# Nanobody design review: an acidic face of a DUF695 protein

The surface this nanobody covers is largely helical and rich in glutamate and aspartate, with hydrophobic side chains set among the charges. It belongs to a DUF695 domain-containing protein from Bacteroidota. All structures and outcomes described here are computed, not measured, and real binding may differ.

Target sequence: MEELYVNREIRETLIDLAVENKTITFSRLNTGSDTGYNFQIPSDRDEFYEDLEAISLSEVKNGRPPLSSLVVYKGGSSSKPILEGFYDMCEELYDLSPETTKPNSKFLKSLQLKCHEYWKITDNFREFGPKNR

Starting nanobody: QVQLVESGGGLVQPGGSLRLSCVDSRSLVNRFFSNWYRQAPGKERELVAALTVTGKTNYADSVKGRFTISRDNAKNTVYLQMRDLKPEDTAVYYCNLYSLLLRRASPWGQGTQVTVSS

Predicted structure:
Amino acid sequence: MEELYVNREIRETLIDLAVENKTITFSRLNTGSDTGYNFQIPSDRDEFYEDLEAISLSEVKNGRPPLSSLVVYKGGSSSKPILEGFYDMCEELYDLSPETTKPNSKFLKSLQLKCHEYWKITDNFREFGPKNR
Amino acid sequence: QVQLVESGGGLVQPGGSLRLSCVDSRSLVNRFFSNWYRQAPGKERELVAALTVTGKTNYADSVKGRFTISRDNAKNTVYLQMRDLKPEDTAVYYCNLYSLLLRRASPWGQGTQVTVSS
């Protein structure tokens, strides 16, 4: 099966956050991952979100939890449009009905917890995580 | 930016076959839903075939059993194999990619004309 190309800087930042029991906003993830994307440019923002989608697709296809669950909105409009699309992605990847995923903060939290649990396991981090740690 | 180029259209007799190609310059065809649409003169653009990232397919009723959507990731290409073509299939055919996370389709390309006529 062909391997998806994923943005390693974003992926490794998310893994470090998973180990630390943290979540992050989209803009802070972009800055913290040194992507060079400028969120004032709509096409850059779209490319960043596409990179997140590819990361989660790759993780789930390899039996690992979707790292994009750790990326959250700050403030009041947390469901649109990116968060709602996260559930669409999960429905496709896990073959789930919308009743299982939406509106369900418990579902999102369970995936976040799986990320935290998975990456704190030393063998998982050593095998699949950043190599320069 | 995604740049999609459709090709493979032409003039064909009823009952004939064509294979349309949609080439993605960014090599993203395996990361997104891939769709084929068509638009006949004076009509709205309609979905013809869809292929999901997990390999599921959907077809418009008017083309089921005659059209097949597929993807070749090594060539960054989505195909629409059309068989048993009918005058009603005459249209400009467009492809696009759809991101689940963004809930957004790629911009339309120029399309490729398919004309079914004796």
């Amino acid at each position: 099966m062909e391997e998806l190309y994923v943005n390693r800087e974003i992926r490794e930042t998310l893994i470090d956050l998973a180990v630390e029991n943290k979540t992050i906003t989209f803009s802070r993830l972009n800055t913290g991952s040194d992507t060079g994307y400028n969120f004032q440019i709509p096409s850059d923002r779209d490319e960043f979100y596409e990179d997140l989608e590819a990361i989660s697709l790759s993780e789930v296809k390899n039996g690992r939890p979707p790292l994009s669950s750790l990326v959250v909105y700050k403030g009041g409009s947390s469901s649109k449009p990116i968060l709602e699309g996260f559930y669409d992605m999960c429905e496709e990847l896990y073959d789930l009905s919308p009743e299982t995923t939406k509106p369900n903060s418990k579902f999102l939290k369970s995936l976040q917890l799986k990320c935290h649990e998975y990456w704190k396991i030393t063998d998982n981090f050593r095998e699949f995580g950043p190599k320069n740690r | 930016q995604v740049q999609l180029v459709e090709s493979g259209g032409g003039l064909v007799q009823p009952g004939g076959s064509l294979r349309l190609s949609c080439v993605d310059s960014r090599s993203l065809v395996n990361r997104f839903f891939s769709n084929w649409y068509r638009q006949a003169p004076g009509k709205e653009r309609e979905l013809v075939a869809a292929l999901t990232v997990t390999g599921k397919t959907n077809y418009a009723d008017s083309v089921k059993g005659r059209f097949t959507i597929s993807r070749d990731n090594a060539k960054n290409t989505v195909y629409l194999q059309m068989r048993d073509l009918k005058p009603e299939d005459t249209a400009v055919y467009y492809c696009n990619l759809y991101s689940l996370l963004l809930r957004r389709a790629s911009p339309w390309g120029q399309g490729t004309q398919v004309t079914v006529s004796s």

Residues are numbered sequentially along each chain, not by an antibody scheme. In the starting design, the binder's CDR3 spans two target stretches, D46 to E53 and I82 to E92. CDR2 gathers around target E92, while CDR1 reaches target L4 and the helix around E50. Each design is made from, and compared with, the best so far, called the parent.

## CDR2 and the tip of CDR3

With T52→Q in CDR2, binding is expected to decrease relative to the parent. The threonine hydrogen-bonds to target E92 and rests against it, whereas glutamine keeps only the hydrogen bond. Binder V53 also loses touch with E92, and binder K56 loses its salt bridge to target D95. The longer side chain may unsettle its neighbours, and T52 stays.

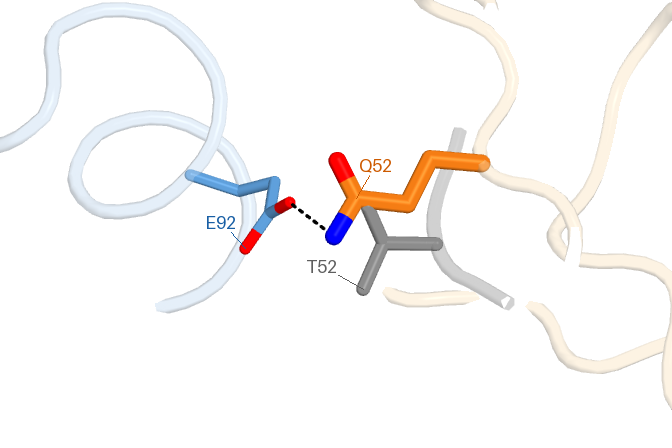
T52→Q beside target E92, with the old side chain in gray, the new one in orange and the target's residues in blue. Only one of the repeated predictions is pictured each time, with dashes for its possible hydrogen bonds; only those that persist from model to model count as bonds in the text.

Predicted binding under S99→P in CDR3 is severely impaired. The serine hydrogen-bonds to target E53, and the proline design cannot be placed reliably on the target. Proline has no hydrogen-bond donor and restricts the backbone, so it may cost both that bond and the shape of the loop.

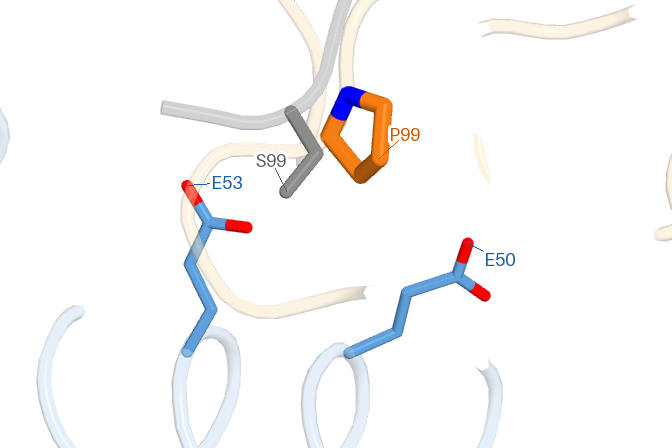
S99→P laid onto the parent's pose, near target E50 and E53.

With L101→R in place, the binder is predicted to bind far worse. This CDR3 leucine nestles among target Y49, L52, E53, I82 and F86, and its backbone hydrogen-bonds to E53. No dependable complex emerges with arginine. Although the surrounding surface is acidic, this pocket is mostly nonpolar and probably a poor home for a charge.

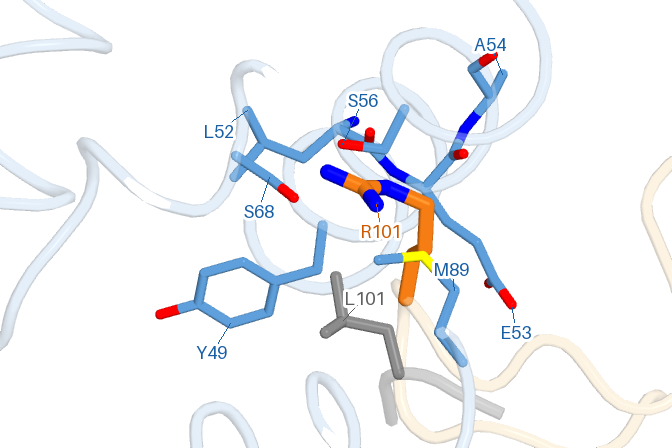
L101→R laid onto the parent's pose, among target residues including Y49, L52, E53 and M89.

The computed effect of L102→P on binding is a large reduction. In the parent, this leucine lies across target D46, Y49, E50 and I82, but with proline the binder's position is uncertain. A short ring offers less packing surface, and it may also bend CDR3 out of shape.

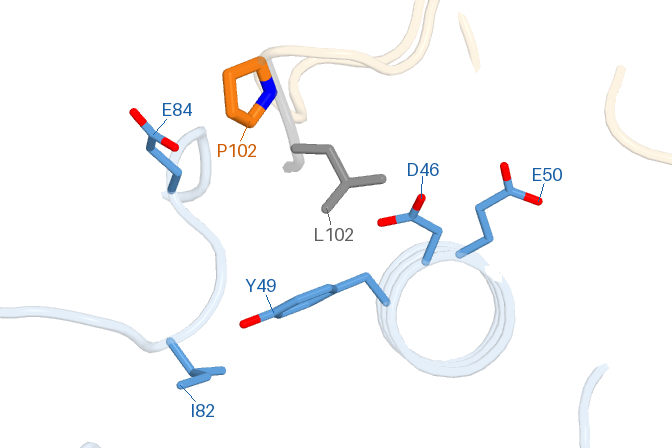
L102→P with target D46, Y49, E50, I82 and E84.

Back in CDR2, T52→G has a roughly neutral influence on predicted binding. Glycine gives up the threonine's hydrogen bond and packing with target E92, and binder R103 loses its salt bridge to target E84. Read alongside the glutamine result, this suggests that position 52 tolerates lost contacts more easily than added bulk. The starting design remains the parent.

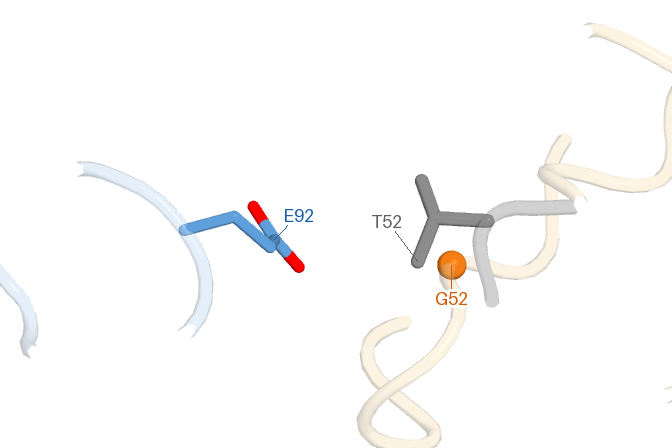
T52→G beside target E92.

## CDR3 along the helix bearing target D46 and E53

Once R104→Y is made, binding is expected to fall far below the parent's. The arginine forms a salt bridge with target D46, while the tyrosine design has no well-defined placement. An uncharged aromatic ring cannot pair with a carboxylate in the same way, which is a likely part of the loss.

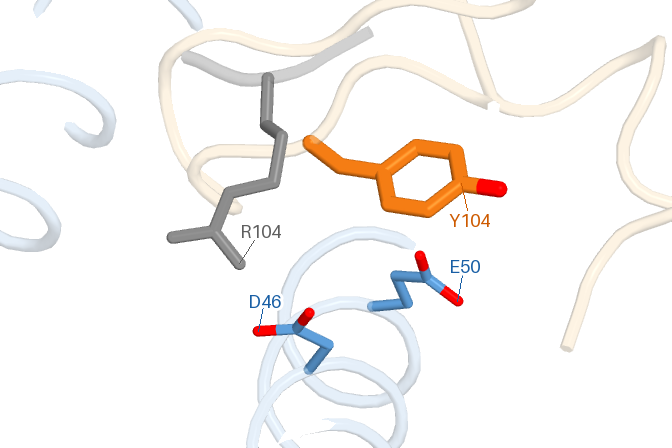
R104→Y laid onto the parent's pose, near target D46 and E50.

Modelled binding under R104→K is improved. Lysine keeps the salt bridge to target D46, so the contacts do not explain its advantage over arginine. Together with the tyrosine result, it does suggest that positive charge matters here. The K104 design becomes the parent.

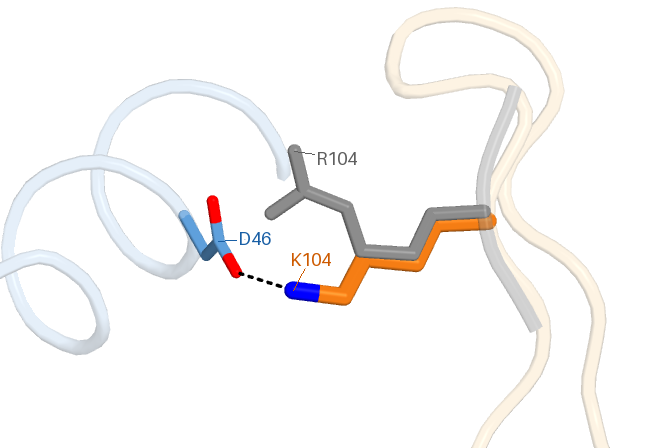
R104→K beside target D46.

With S99→N, the binder is predicted to bind worse than this new parent. Serine's hydrogen bond to target E53 gives way to simple packing. Binder L101 also loses its backbone hydrogen bond to E53 and its contact with target Y49, and a new bond from binder K56 to the backbone of target E92 does not compensate. Both replacements at 99 suggest that a small hydroxyl helps seat the loop, and serine is kept.

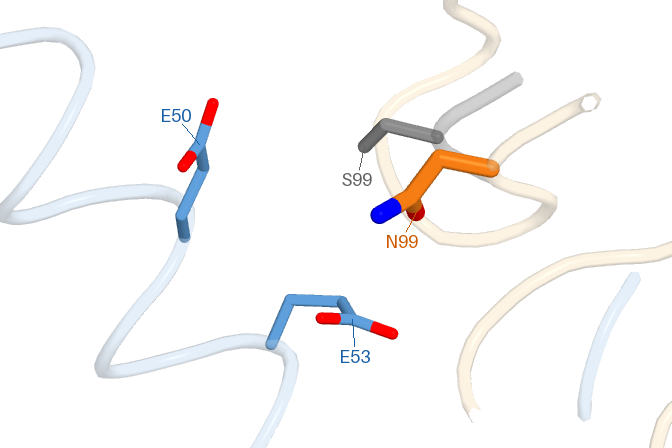
S99→N near target E50 and E53.

## The CDR1 edge and the centre of CDR3

The predicted effect of N30→D in CDR1 is about neutral. Aspartate leans on target L4 just as asparagine does, while binder R31 moves its hydrogen bond from the backbone of target E50 to that of Y5. This edge of the site seems to tolerate a negative charge, but the parent is unchanged.

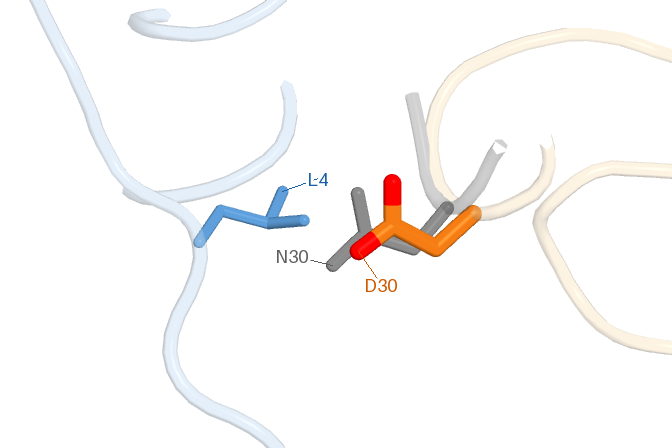
N30→D beside target L4.

In CDR3, L102→M favors binding in the prediction. Methionine touches target D46, Y49 and E50, as leucine does in the current parent, and binder R103 loses its salt bridge to target E84. The flexible, unbranched chain may follow the helix surface more comfortably, though the contacts show no clear cause. M102 is carried forward with K104.

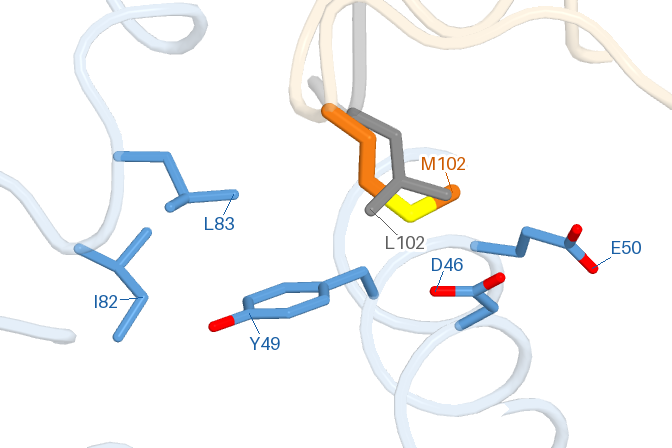
L102→M with target D46, Y49, E50, I82 and L83.

With R103→G, binding is expected to drop steeply. The parent's arginine lies along target E84 and G85 and forms a salt bridge with D88, whereas the glycine design yields no trustworthy arrangement. Glycine removes charge and packing together and may loosen the loop, so any of these could contribute.

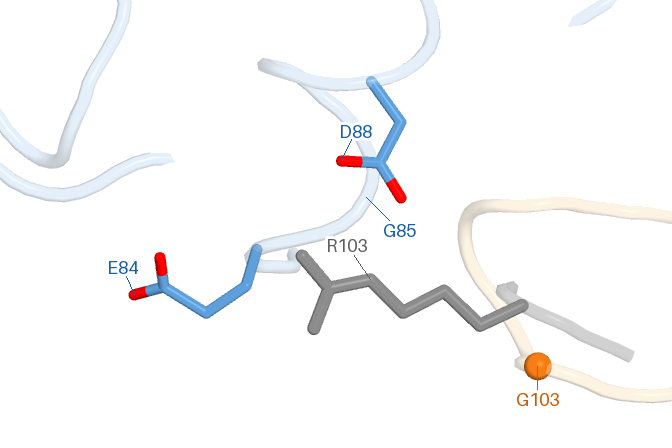
R103→G laid onto the parent's pose, near target E84, G85 and D88.

Computed binding under L101→I is greatly impaired. The parent's leucine contacts target L52, E53, L83 and F86. Isoleucine keeps the packing and backbone hydrogen bond with E53, but meets Y49 and G85 in place of L52, L83 and F86. Its branch sits closer to the backbone, which probably keeps it from filling the pocket. Hydrophobicity alone appears not to be enough here.

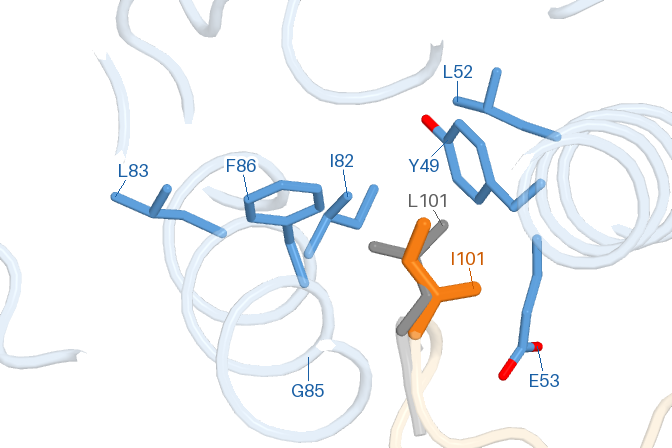
L101→I among target Y49, L52, E53, I82, L83, G85 and F86.

With L100→R in place, the binder is modelled as binding worse. The leucine sits against target D88, M89 and E92, with a backbone hydrogen bond to E53. Arginine keeps all but the E92 contact, yet forms no salt bridge with the nearby acids, and binder K56 loses its own bridge to E92. The position seems better suited to nonpolar packing, and L100 stays.

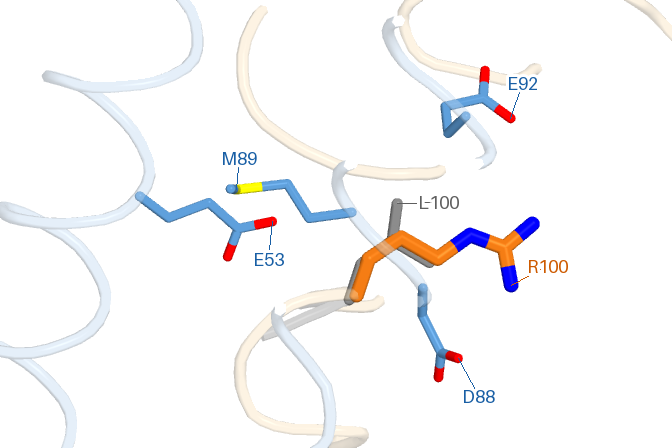
L100→R with target E53, D88, M89 and E92.

## CDR1 and the target's acidic stretch from E84 to D95

The joint effect of N30→D and F33→V in CDR1 is a predicted improvement. D30 keeps the contact with target L4, while valine gives up the phenylalanine's packing against target E92. Target E50 gains a contact with binder L28 and loses one with binder M102. These shifts do not clearly explain the gain. N30→D alone is about neutral on an earlier parent, but F33→V is never tested alone, so the credit stays with the pair. Both are carried forward.

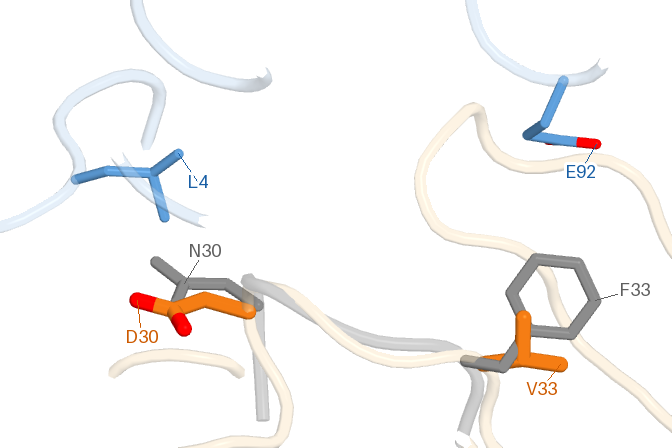
N30→D and F33→V with target L4 and E92.

In CDR3, R103→F strongly disfavors predicted binding. Arginine again covers target E84 and G85 and pairs with D88, and with phenylalanine the complex is too uncertain to read. Since a large ring fares poorly just as glycine does, bulk alone is unlikely to be what this position supplies. The charge pairing with D88 is a plausible requirement.

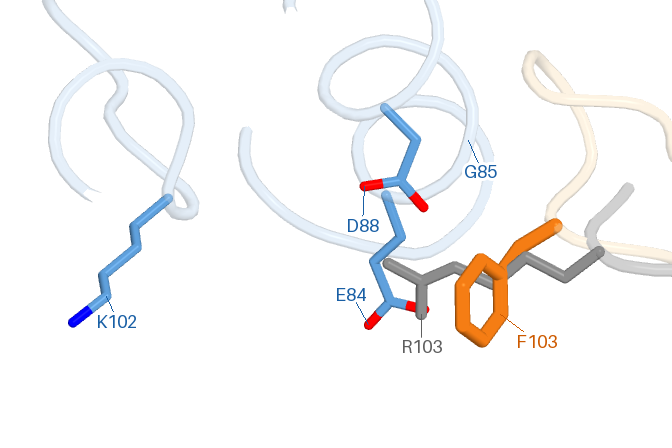
R103→F with the target's E84, G85, D88 and K102.

With F32→L in CDR1 and K56→R in CDR2, binding is expected to stay about level with the parent. The phenylalanine rests on target E50 and E53, whereas leucine only grazes E53. Arginine keeps the lysine's salt bridges to target E92 and D95, and adds packing against D95 and a hydrogen bond to the E92 backbone. Binder M102 also regains target E50. Gains and losses may cancel, but the replacements are not tested separately, and neither is kept.

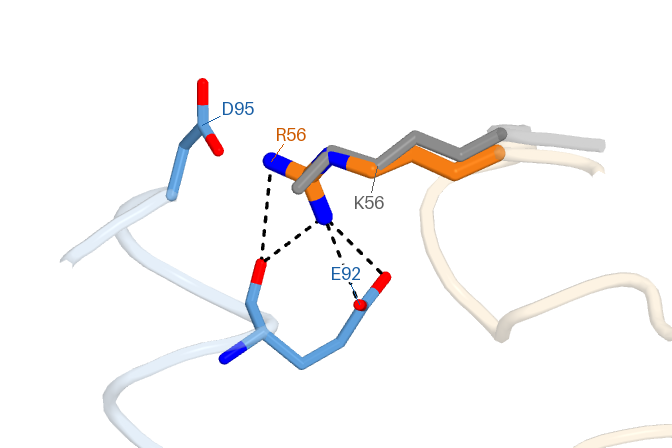
K56→R beside target E92 and D95.

## The interface as a whole

The best design carries N30→D, F33→V, L102→M and R104→K. It is predicted to bind far better than the starting nanobody, and its interface is modelled with confidence.

Final nanobody: QVQLVESGGGLVQPGGSLRLSCVDSRSLVDRFVSNWYRQAPGKERELVAALTVTGKTNYADSVKGRFTISRDNAKNTVYLQMRDLKPEDTAVYYCNLYSLLMRKASPWGQGTQVTVSS

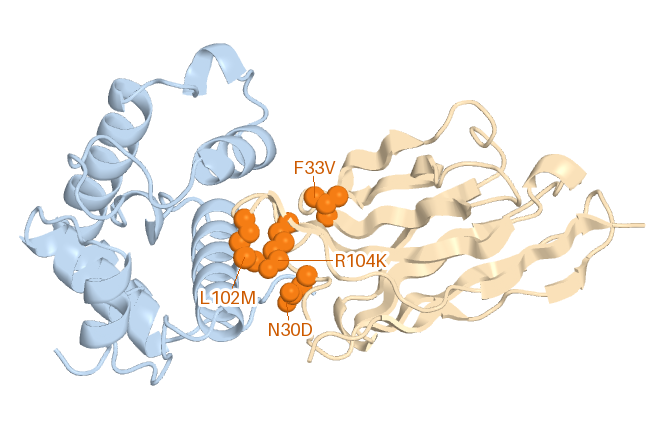
The whole final complex, with the target in pale blue, the binder in pale orange and the side chains that differ from the start as orange spheres.

The predictions favor a CDR3 with a hydrophobic centre followed by positive charges. Binder position 101 prefers leucine, fitted among target Y49, L52, L83 and F86. Leucine also suits 100, against target M89, and methionine is the best residue tried at 102. A small hydroxyl at 99 joins the backbone of 100 and 101 in hydrogen-bonding to target E53. Arginine is favored at 103 to pair with target D88, and lysine at 104 to pair with target D46.

The other loops appear more forgiving. Binder T52, T54 and K56 surround target E92, with a small residue preferred at 52 and a positive one at 56 also reaching target D95. In CDR1, the predictions favor D30 and V33 together.

They argue against proline at 99 or 102, longer amide side chains at 52 or 99, isoleucine at 101, and loss of the positive charge at 103 or 104. They also disfavor arginine at 100 or 101: even on this acidic face, positive charge seems to help where it pairs with a particular carboxylate, while the centre calls for well-shaped nonpolar side chains.